Student: The target is holo-[acyl-carrier-protein] synthase from Gammaproteobacteria: MIVSIGTDICSLSRIESAWRRFGDRFVERVLSAGERRAFYELAVANRAAYLCKRFAAKEALGKALGTGIGAGISWQHMEVRRRRGEAPEVVLSGEAKVRADAMGVERIHLSLSDEKDFALAFAVFESR
The starting design is an antibody Fv, with H: for the heavy chain, L: for the light chain, and each chain numbered sequentially from 1: VH: EVQLQQSGPELVKPGASVKMSCKASGYTFTRYVIHWNKQSHGKSLEWIGYINPLFGVTGYNHKFKGKATLTVDKSSSTAYMDVRTLTSEDSAVYYCGRDGSLRSLYWGQGTTLTVSS VL: DVLMTQTPLSLPVSLGDQASISCRSSQTLLNEFGFNDLEWYLQKPGQSPKLLIYKISDRASGVPDRFSGSGSGTDFTLKISRVEAEDLGVYYCFQGTQLPPTFGGGTKLEIK

Computed backbone of the complex, before any changes:
Amino acid sequence: MIVSIGTDICSLSRIESAWRRFGDRFVERVLSAGERRAFYELAVANRAAYLCKRFAAKEALGKALGTGIGAGISWQHMEVRRRRGEAPEVVLSGEAKVRADAMGVERIHLSLSDEKDFALAFAVFESR
Amino acid sequence: EVQLQQSGPELVKPGASVKMSCKASGYTFTRYVIHWNKQSHGKSLEWIGYINPLFGVTGYNHKFKGKATLTVDKSSSTAYMDVRTLTSEDSAVYYCGRDGSLRSLYWGQGTTLTVSS
Amino acid sequence: DVLMTQTPLSLPVSLGDQASISCRSSQTLLNEFGFNDLEWYLQKPGQSPKLLIYKISDRASGVPDRFSGSGSGTDFTLKISRVEAEDLGVYYCFQGTQLPPTFGGGTKLEIK
């Protein structure tokens, strides 16, 4: 049973501007430790797109939680894992996990898409 | 260990320019923005500007635009600040700092600039 | 520019006292991403500032738990539960959220 959905579209230029202005302060606020490890293994030219997709994914997850990010829900409560050729996997922790569990969520589906100027994320929370 | 080693004290005459350095070690230089701050004797700090070593992008406090110029040399992991048209009001301790993360912000030891006729 | 107003300017204490330092910003410190970069620094004589608290309430590495930060909106507080001699010096609040980043005027924590 689908109990919630969330979507977000993220501008690559907005994310790149934040990264240029704030450096790793921005990266460390948005990305989990595991995601930062993957991020730094990328060629620099691919890093902005990675950030943009993760930003969009986490915004979509926050919307699916019904709260957005804030009010106790942190970027660090969310980790998006992906192997080449596989669907993204979402791991929730902290207050984000508490809220998802209270909603009866048993599976989280995430789809990511991007073009040169944007990234799109779509999240589906499924019970049972 | 993260370290920011700043160049030594400077005594200069009014109207001159000075270029001070901040050598970084213990981390990947291009990952973090370098900030510069001014502290006049007995006063609070004023933010001068930043430089992102990866992109070479700078931003300045409007109070220091045209007064300070920030550059980097990636090959030596060194940030520089050039302060021009010196007056006695430029006498201060100048700090470089690495932009903070989830850990701690790192500061250099400071460079004392004395502008005296 | 965001004005950071600290009170008091001087805070005389006895060792073991609780100390409280206030910082007020002239505007809310959230950026377009919802981040608040309110920080507290301690500067001892002849030294560079050292980070104590970031993100309003998170202690920097190696900072004792007697230091705590709190606040929201425009009002922020640093508390020291039991002042020790090593805590003496000048405390600065700082906002890194809005450009230009700005410091408070400082609060000198000193022995009565």
The structures and binding effects we discuss are all computed estimates, and only experiments could confirm them. First substitution: glycine in place of H:Arg31, in CDR-H1. The arginine packs against target Asp24 and Tyr40, and its backbone hydrogen-bonds to the backbone of Asp24. If we make this change, do we lose affinity?

Tutor: Yes, predicted affinity falls, and by a large margin. The model no longer settles on a reliable docked arrangement, so there are no new contacts to read. Glycine has no side chain to cover Asp24 and Tyr40, which is a likely reason. The starting design remains the parent.

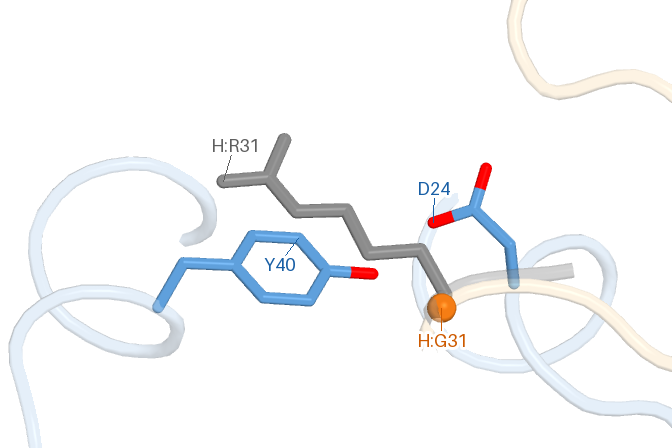
Close-up of glycine in place of H:Arg31, with the old side chain gray, the new one orange, and target Asp24 and Tyr40 blue. Dashes in these pictures mark polar contacts in a single prediction; the text goes by what most predictions agree on, which may be fewer bonds.

Student: Next, isoleucine in place of L:Glu32, in CDR-L1. The glutamate only grazes target Arg14. Would this mutant bind the target better or worse than the parent?

Tutor: Neither; the prediction is about the same. Isoleucine makes equally light contact, with target Arg14 and Trp75. The glutamate's charge probably contributes little here, since losing it costs nothing visible. The parent stays as it was.

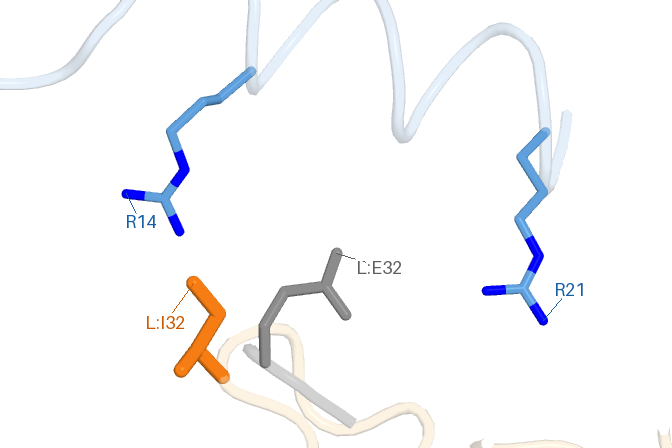
Close-up of isoleucine in place of L:Glu32, with target Arg14 and Arg21.

Student: Now leucine in place of H:Tyr50, in CDR-H2. The tyrosine packs on target Arg21. Stronger binder, weaker binder, or no change?

Tutor: Weaker binder, by prediction. Leucine keeps only a slight touch on Arg21. It is hydrophobic but has no aromatic ring, and a flat ring is often a good partner for an arginine side chain, so that may be what is missed. The parent is unchanged.

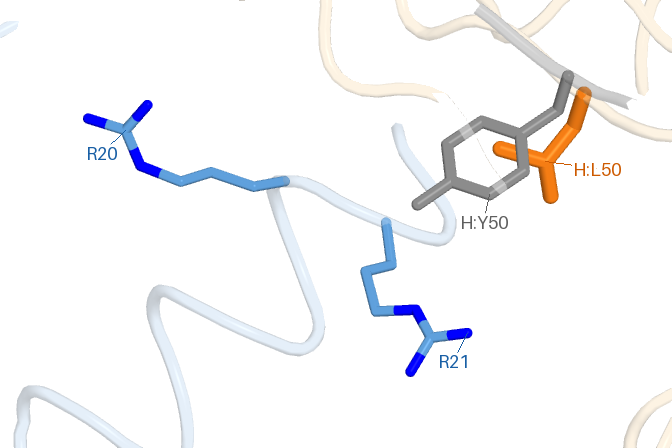
Close-up of leucine in place of H:Tyr50, with target Arg20 and Arg21.

Student: Staying in CDR-H2, take tryptophan in place of H:Asn52. The asparagine side chain hydrogen-bonds to the backbone of target Arg20. Is this an upgrade?

Tutor: No, a downgrade, and a large one in the predictions. The mutant gives no dependable binding pose. Tryptophan is far bulkier than asparagine, so my inference is that it doesn't fit in the space available. We keep the same parent.

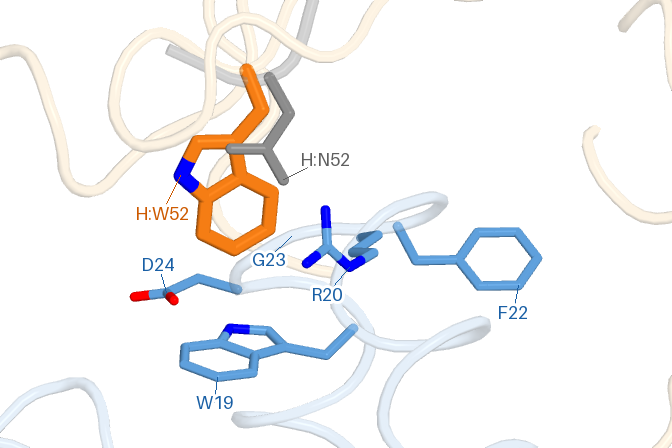
Tryptophan in place of H:Asn52, laid onto the earlier design's pose, with target Trp19, Arg20, Phe22, Gly23 and Asp24.

Student: Back to L:Glu32 and its light touch on target Arg14, this time with glycine in its place. If that were the only difference from the parent, would binding remain the same?

Tutor: Yes, it is predicted to remain about the same. The glycine's backbone now hydrogen-bonds to target Arg14, while L:Asp37 loses its packing on target Arg25, though not its salt bridges. Those shifts may offset each other. Isoleucine was neutral too, so this position looks tolerant. The parent stands.

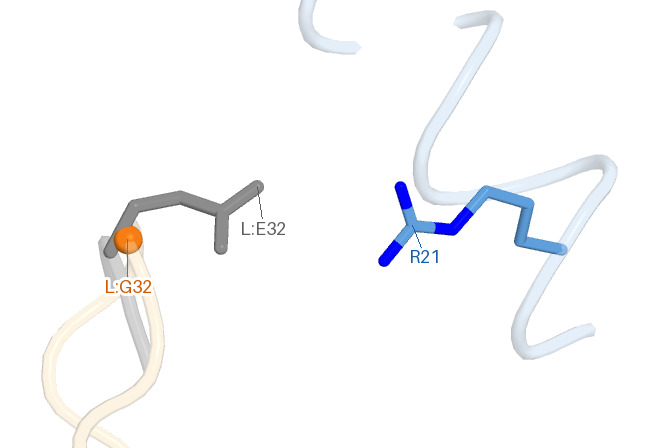
Close-up of glycine in place of L:Glu32, with target Arg21.

Student: Next is tyrosine in place of H:Phe55, in CDR-H2. The phenylalanine packs on target Trp19 and Arg20. Does adding one hydroxyl weaken binding?

Tutor: Yes, it does, and the predicted loss is large. The model finds no trustworthy arrangement for this mutant. The ring is still there, so the likely culprit is the added polar, slightly larger hydroxyl group at a spot that suits a plain hydrophobic ring. The parent doesn't change.

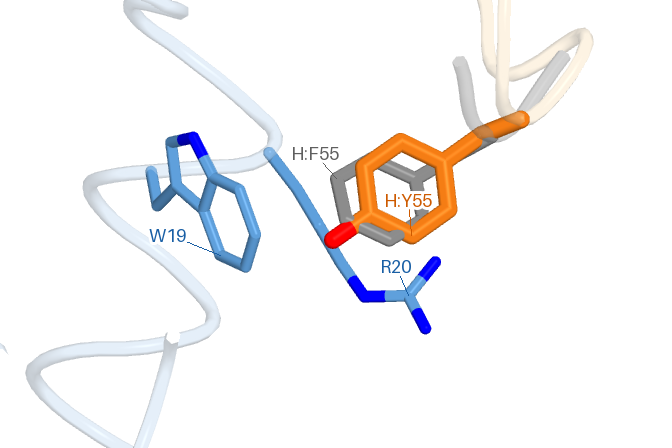
Tyrosine in place of H:Phe55, laid onto the earlier design's pose, with target Trp19 and Arg20.

Student: Let me return to H:Arg31, which packs on target Asp24 and Tyr40 and has that backbone hydrogen bond to Asp24. With serine in its place, do we lose affinity?

Tutor: Yes, the computed affinity drops a long way, as it did with glycine. Again the pose is too uncertain to interpret. Serine is small and uncharged, so it probably can't replace arginine's reach or its positive charge near the acidic Asp24. The parent is still the starting design.

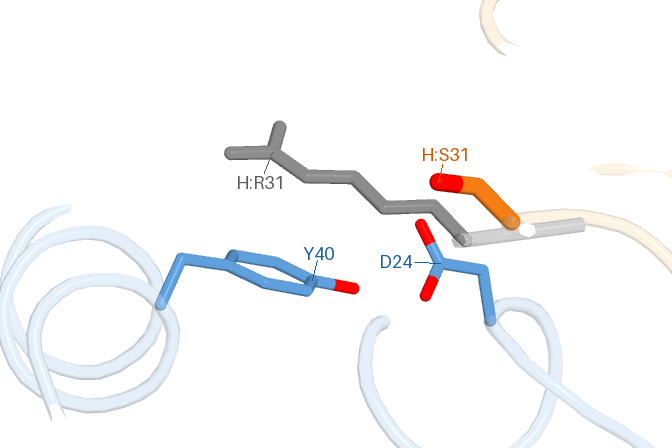
Close-up of serine in place of H:Arg31, with target Asp24 and Tyr40.

Student: Now aspartate in place of L:Glu39, in CDR-L1. The glutamate forms a salt bridge with target Arg25. Would this mutant bind better or worse than the parent?

Tutor: Worse than the parent, according to the predictions. Aspartate makes no lasting contact with the target. It has the same charge but a shorter side chain, so it may simply fall short of Arg25. L:Asp37 also loses its packing on Arg25, but the glycine mutant at L:Glu32 lost that too without a predicted penalty. The parent stays.

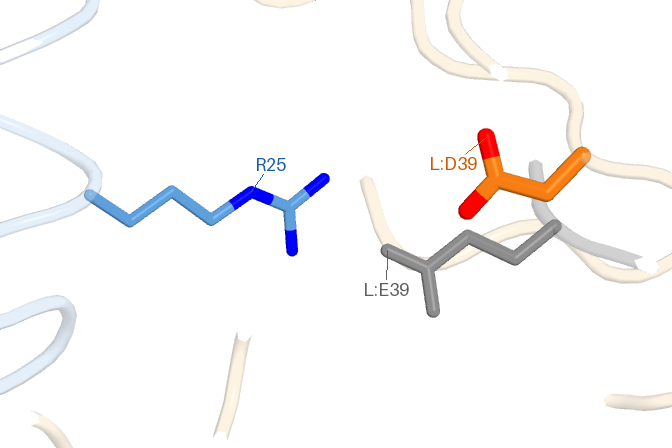
Close-up of aspartate in place of L:Glu39, with target Arg25.

Student: Over to CDR-L3, with glutamate in place of L:Gly96. The glycine only brushes target Phe22. Which bin: stronger, weaker, or no change?

Tutor: Stronger binder, by prediction. The new glutamate forms a salt bridge with target Arg25. Opposite charges attract, so a negative side chain is a sensible match for this arginine. The substitution is carried forward, and the mutant becomes the new parent.

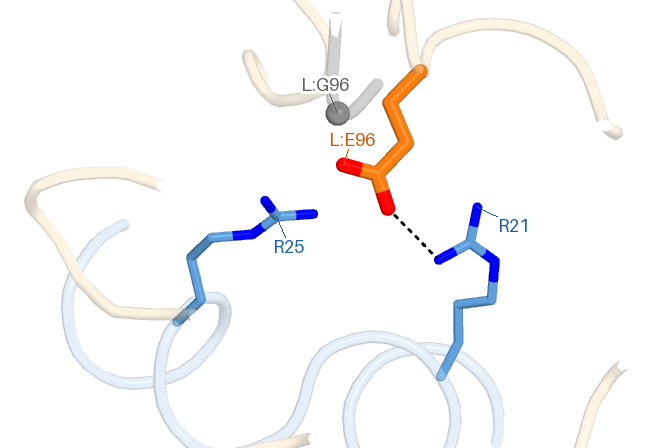
Close-up of glutamate in place of L:Gly96, with target Arg21 and Arg25.

Student: On that parent, try leucine in place of L:Pro101, also in CDR-L3. The proline has no steady contact with the target. Is this an upgrade?

Tutor: Yes, a predicted upgrade. Leucine itself only skims target Arg21. The larger change is at L:Glu96, which now packs on target Arg25 and adds a backbone hydrogen bond to it. Perhaps replacing the rigid proline lets the loop settle better, though that is an inference. This leucine is carried forward as well, alongside L:Glu96.

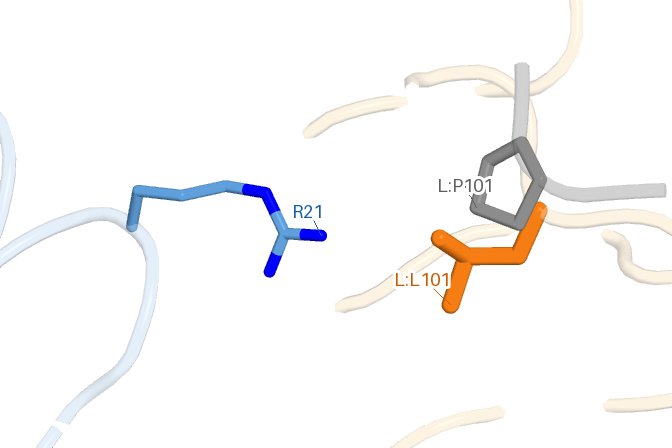
Close-up of leucine in place of L:Pro101, with target Arg21.

Student: Next, proline in place of L:Phe35, in CDR-L1. In the current parent the phenylalanine packs on target Phe22, Phe26 and Arg29. If this were the only difference, would binding remain the same?

Tutor: No, it is predicted to decrease. Proline barely reaches target Arg29, and L:Glu96 loses its backbone hydrogen bond to Arg25. Proline is smaller and has no aromatic ring, so it probably can't fill the phenylalanine's place among those hydrophobic neighbors. The parent keeps L:Phe35.

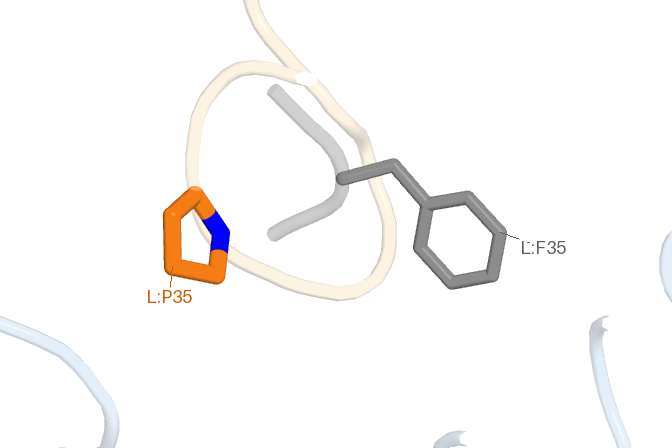
Proline in place of L:Phe35, with the old binder laid onto the new pose and no target residue close enough to be drawn.

Student: Now serine in place of H:Val57, in CDR-H2. The valine packs on target Arg20. Does the swap weaken binding?

Tutor: No, predicted binding looks unaffected. The serine side chain hydrogen-bonds to the backbone of Arg20, in place of valine's packing. Elsewhere, L:Glu96 loses its backbone hydrogen bond to Arg25. One polar contact for one hydrophobic contact may be a fair trade here. The parent keeps its valine.

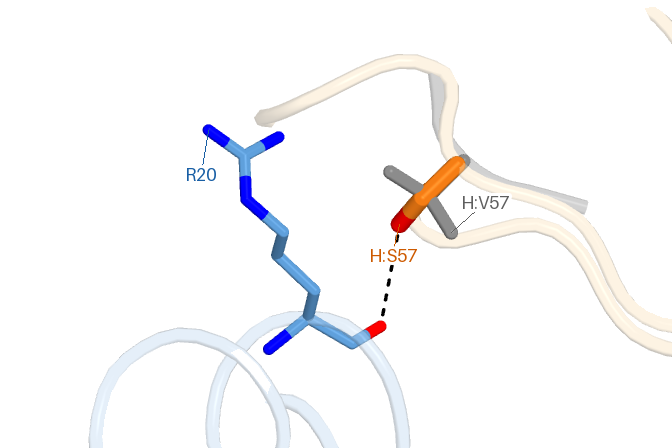
Close-up of serine in place of H:Val57, with target Arg20.

Student: What about a large residue at H:Arg31? Phenylalanine in its place would have to cover target Asp24 and Tyr40, with the backbone hydrogen bond to Asp24 as before. Do we lose affinity?

Tutor: Yes, the model expects lower affinity, though the drop isn't as large as with glycine or serine. Phenylalanine keeps every contact listed for the arginine, and L:Thr97 even gains a backbone hydrogen bond to target Arg21. The contacts therefore don't explain the loss. One possibility is the missing positive charge near Asp24, which all three replacements share. The parent keeps its arginine.

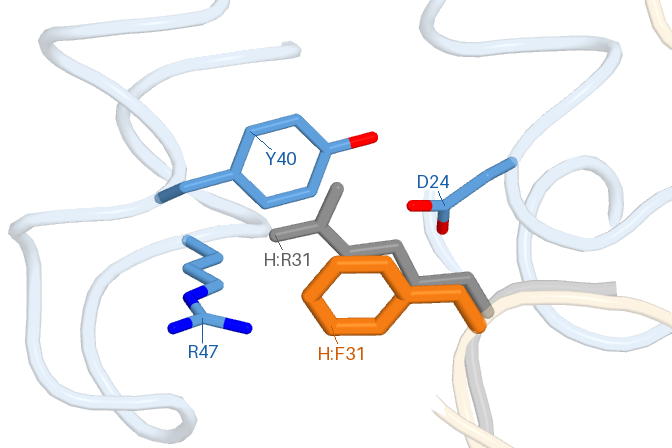
Close-up of phenylalanine in place of H:Arg31, with target Asp24, Tyr40 and Arg47.

Student: Next, isoleucine in place of H:Leu54, in CDR-H2. The leucine packs on target Trp19. Would this mutant bind better or worse than the parent?

Tutor: Worse than the parent, by prediction. Isoleucine packs on target Val44 and no longer on Trp19. The two side chains are equally hydrophobic in broad terms and similar in size, so the difference probably lies in where the branch sits. The parent is unchanged.

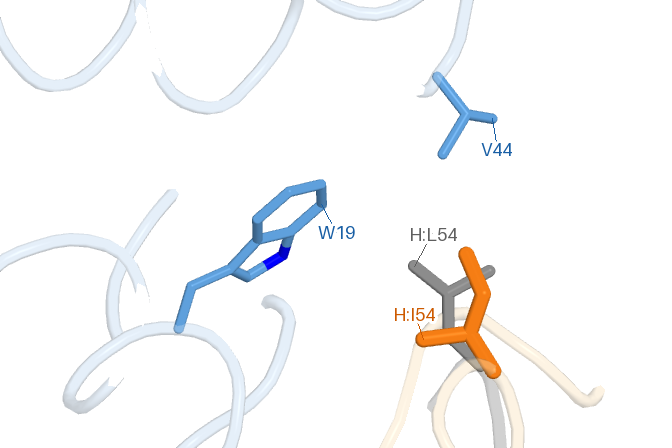
Close-up of isoleucine in place of H:Leu54, with target Trp19 and Val44.

Student: In CDR-H3, consider leucine in place of H:Gly100. The glycine only lightly touches target Arg25 and Glu28. Stronger, weaker, or no change?

Tutor: Stronger binder, the predictions say. Yet leucine shows the same light touches on Arg25 and Glu28, so the contacts don't account for the gain. A side chain may steady the loop more than glycine does, but that is a guess. The substitution is carried forward, joining L:Glu96 and L:Leu101 in the parent.

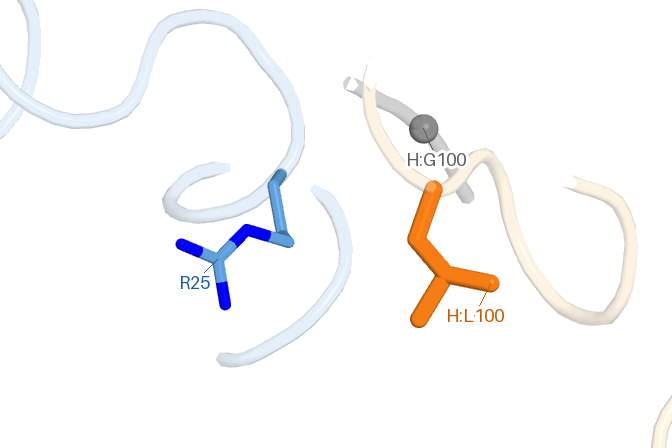
Close-up of leucine in place of H:Gly100, with target Arg25.

Student: And serine in place of H:Tyr50, which packs on target Arg21. Is that an upgrade?

Tutor: No, a predicted downgrade. Serine has no steady contact with the target. It is small and has no ring, so it probably can't cover Arg21. Leucine at this position also lost out, which fits a preference for the aromatic side chain. The parent keeps its tyrosine.

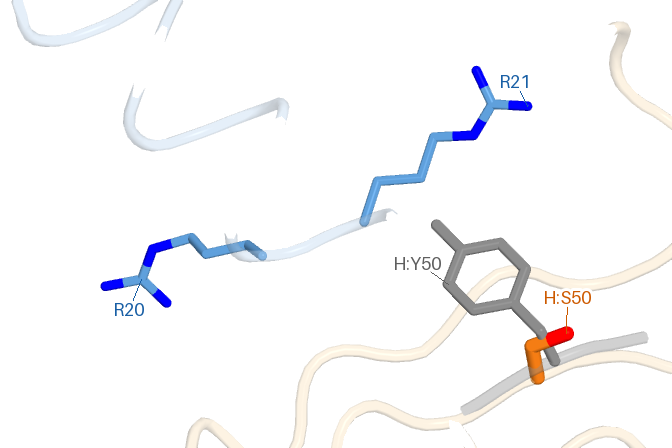
Close-up of serine in place of H:Tyr50, with target Arg20 and Arg21.

Student: So which design finishes as the best?

Tutor: The parent carrying L:Glu96, L:Leu101 and H:Leu100. It is predicted to bind far more strongly than the starting design, with a confident modelled interface. Its sequence: VH: EVQLQQSGPELVKPGASVKMSCKASGYTFTRYVIHWNKQSHGKSLEWIGYINPLFGVTGYNHKFKGKATLTVDKSSSTAYMDVRTLTSEDSAVYYCGRDLSLRSLYWGQGTTLTVSS VL: DVLMTQTPLSLPVSLGDQASISCRSSQTLLNEFGFNDLEWYLQKPGQSPKLLIYKISDRASGVPDRFSGSGSGTDFTLKISRVEAEDLGVYYCFQETQLPLTFGGGTKLEIK

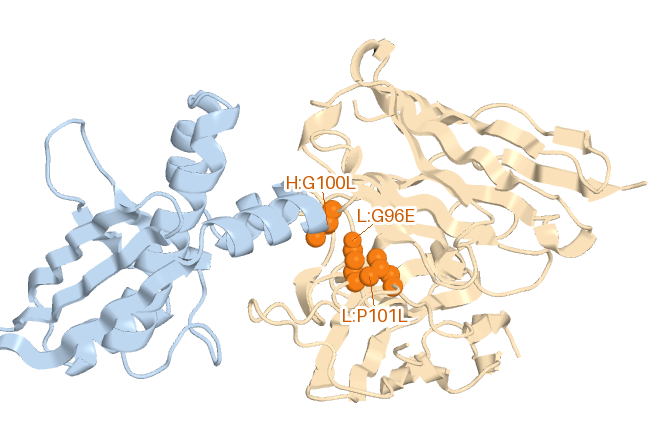
The whole final complex, with the target pale blue, the binder pale orange, and the side chains that differ from the start as orange spheres.

Student: What does this target want from a binder?

Tutor: Its site is mostly helical and rich in arginines, with hydrophobic residues between them. The predictions favor negative side chains of the right length facing Arg25: L:Glu96 helps, and L:Glu39 does better than aspartate. H:Asp99 and L:Asp37 also form salt bridges there, but neither was varied.

They favor aromatic rings at H:Tyr50, over Arg21, and at L:Phe35, near Phe22 and Phe26. On Trp19, they favor leucine at H:54 and an unmodified phenylalanine at H:55. H:Asn52 is best left as a modest polar residue that can reach the target backbone; only tryptophan was tried there. H:Arg31 should stay, as glycine, serine and phenylalanine all did worse, and its charge near Asp24 may be why.

L:Glu32 and H:Val57 look tolerant, so they are poor places to look for large gains but reasonable ones to adjust for other reasons. Leucine at L:101 and H:100 is favored too, though its direct contacts are slight and the reasons uncertain.

What to avoid: bulk at H:52, a hydroxyl on H:Phe55, small residues at H:31 or H:50, and proline at L:35.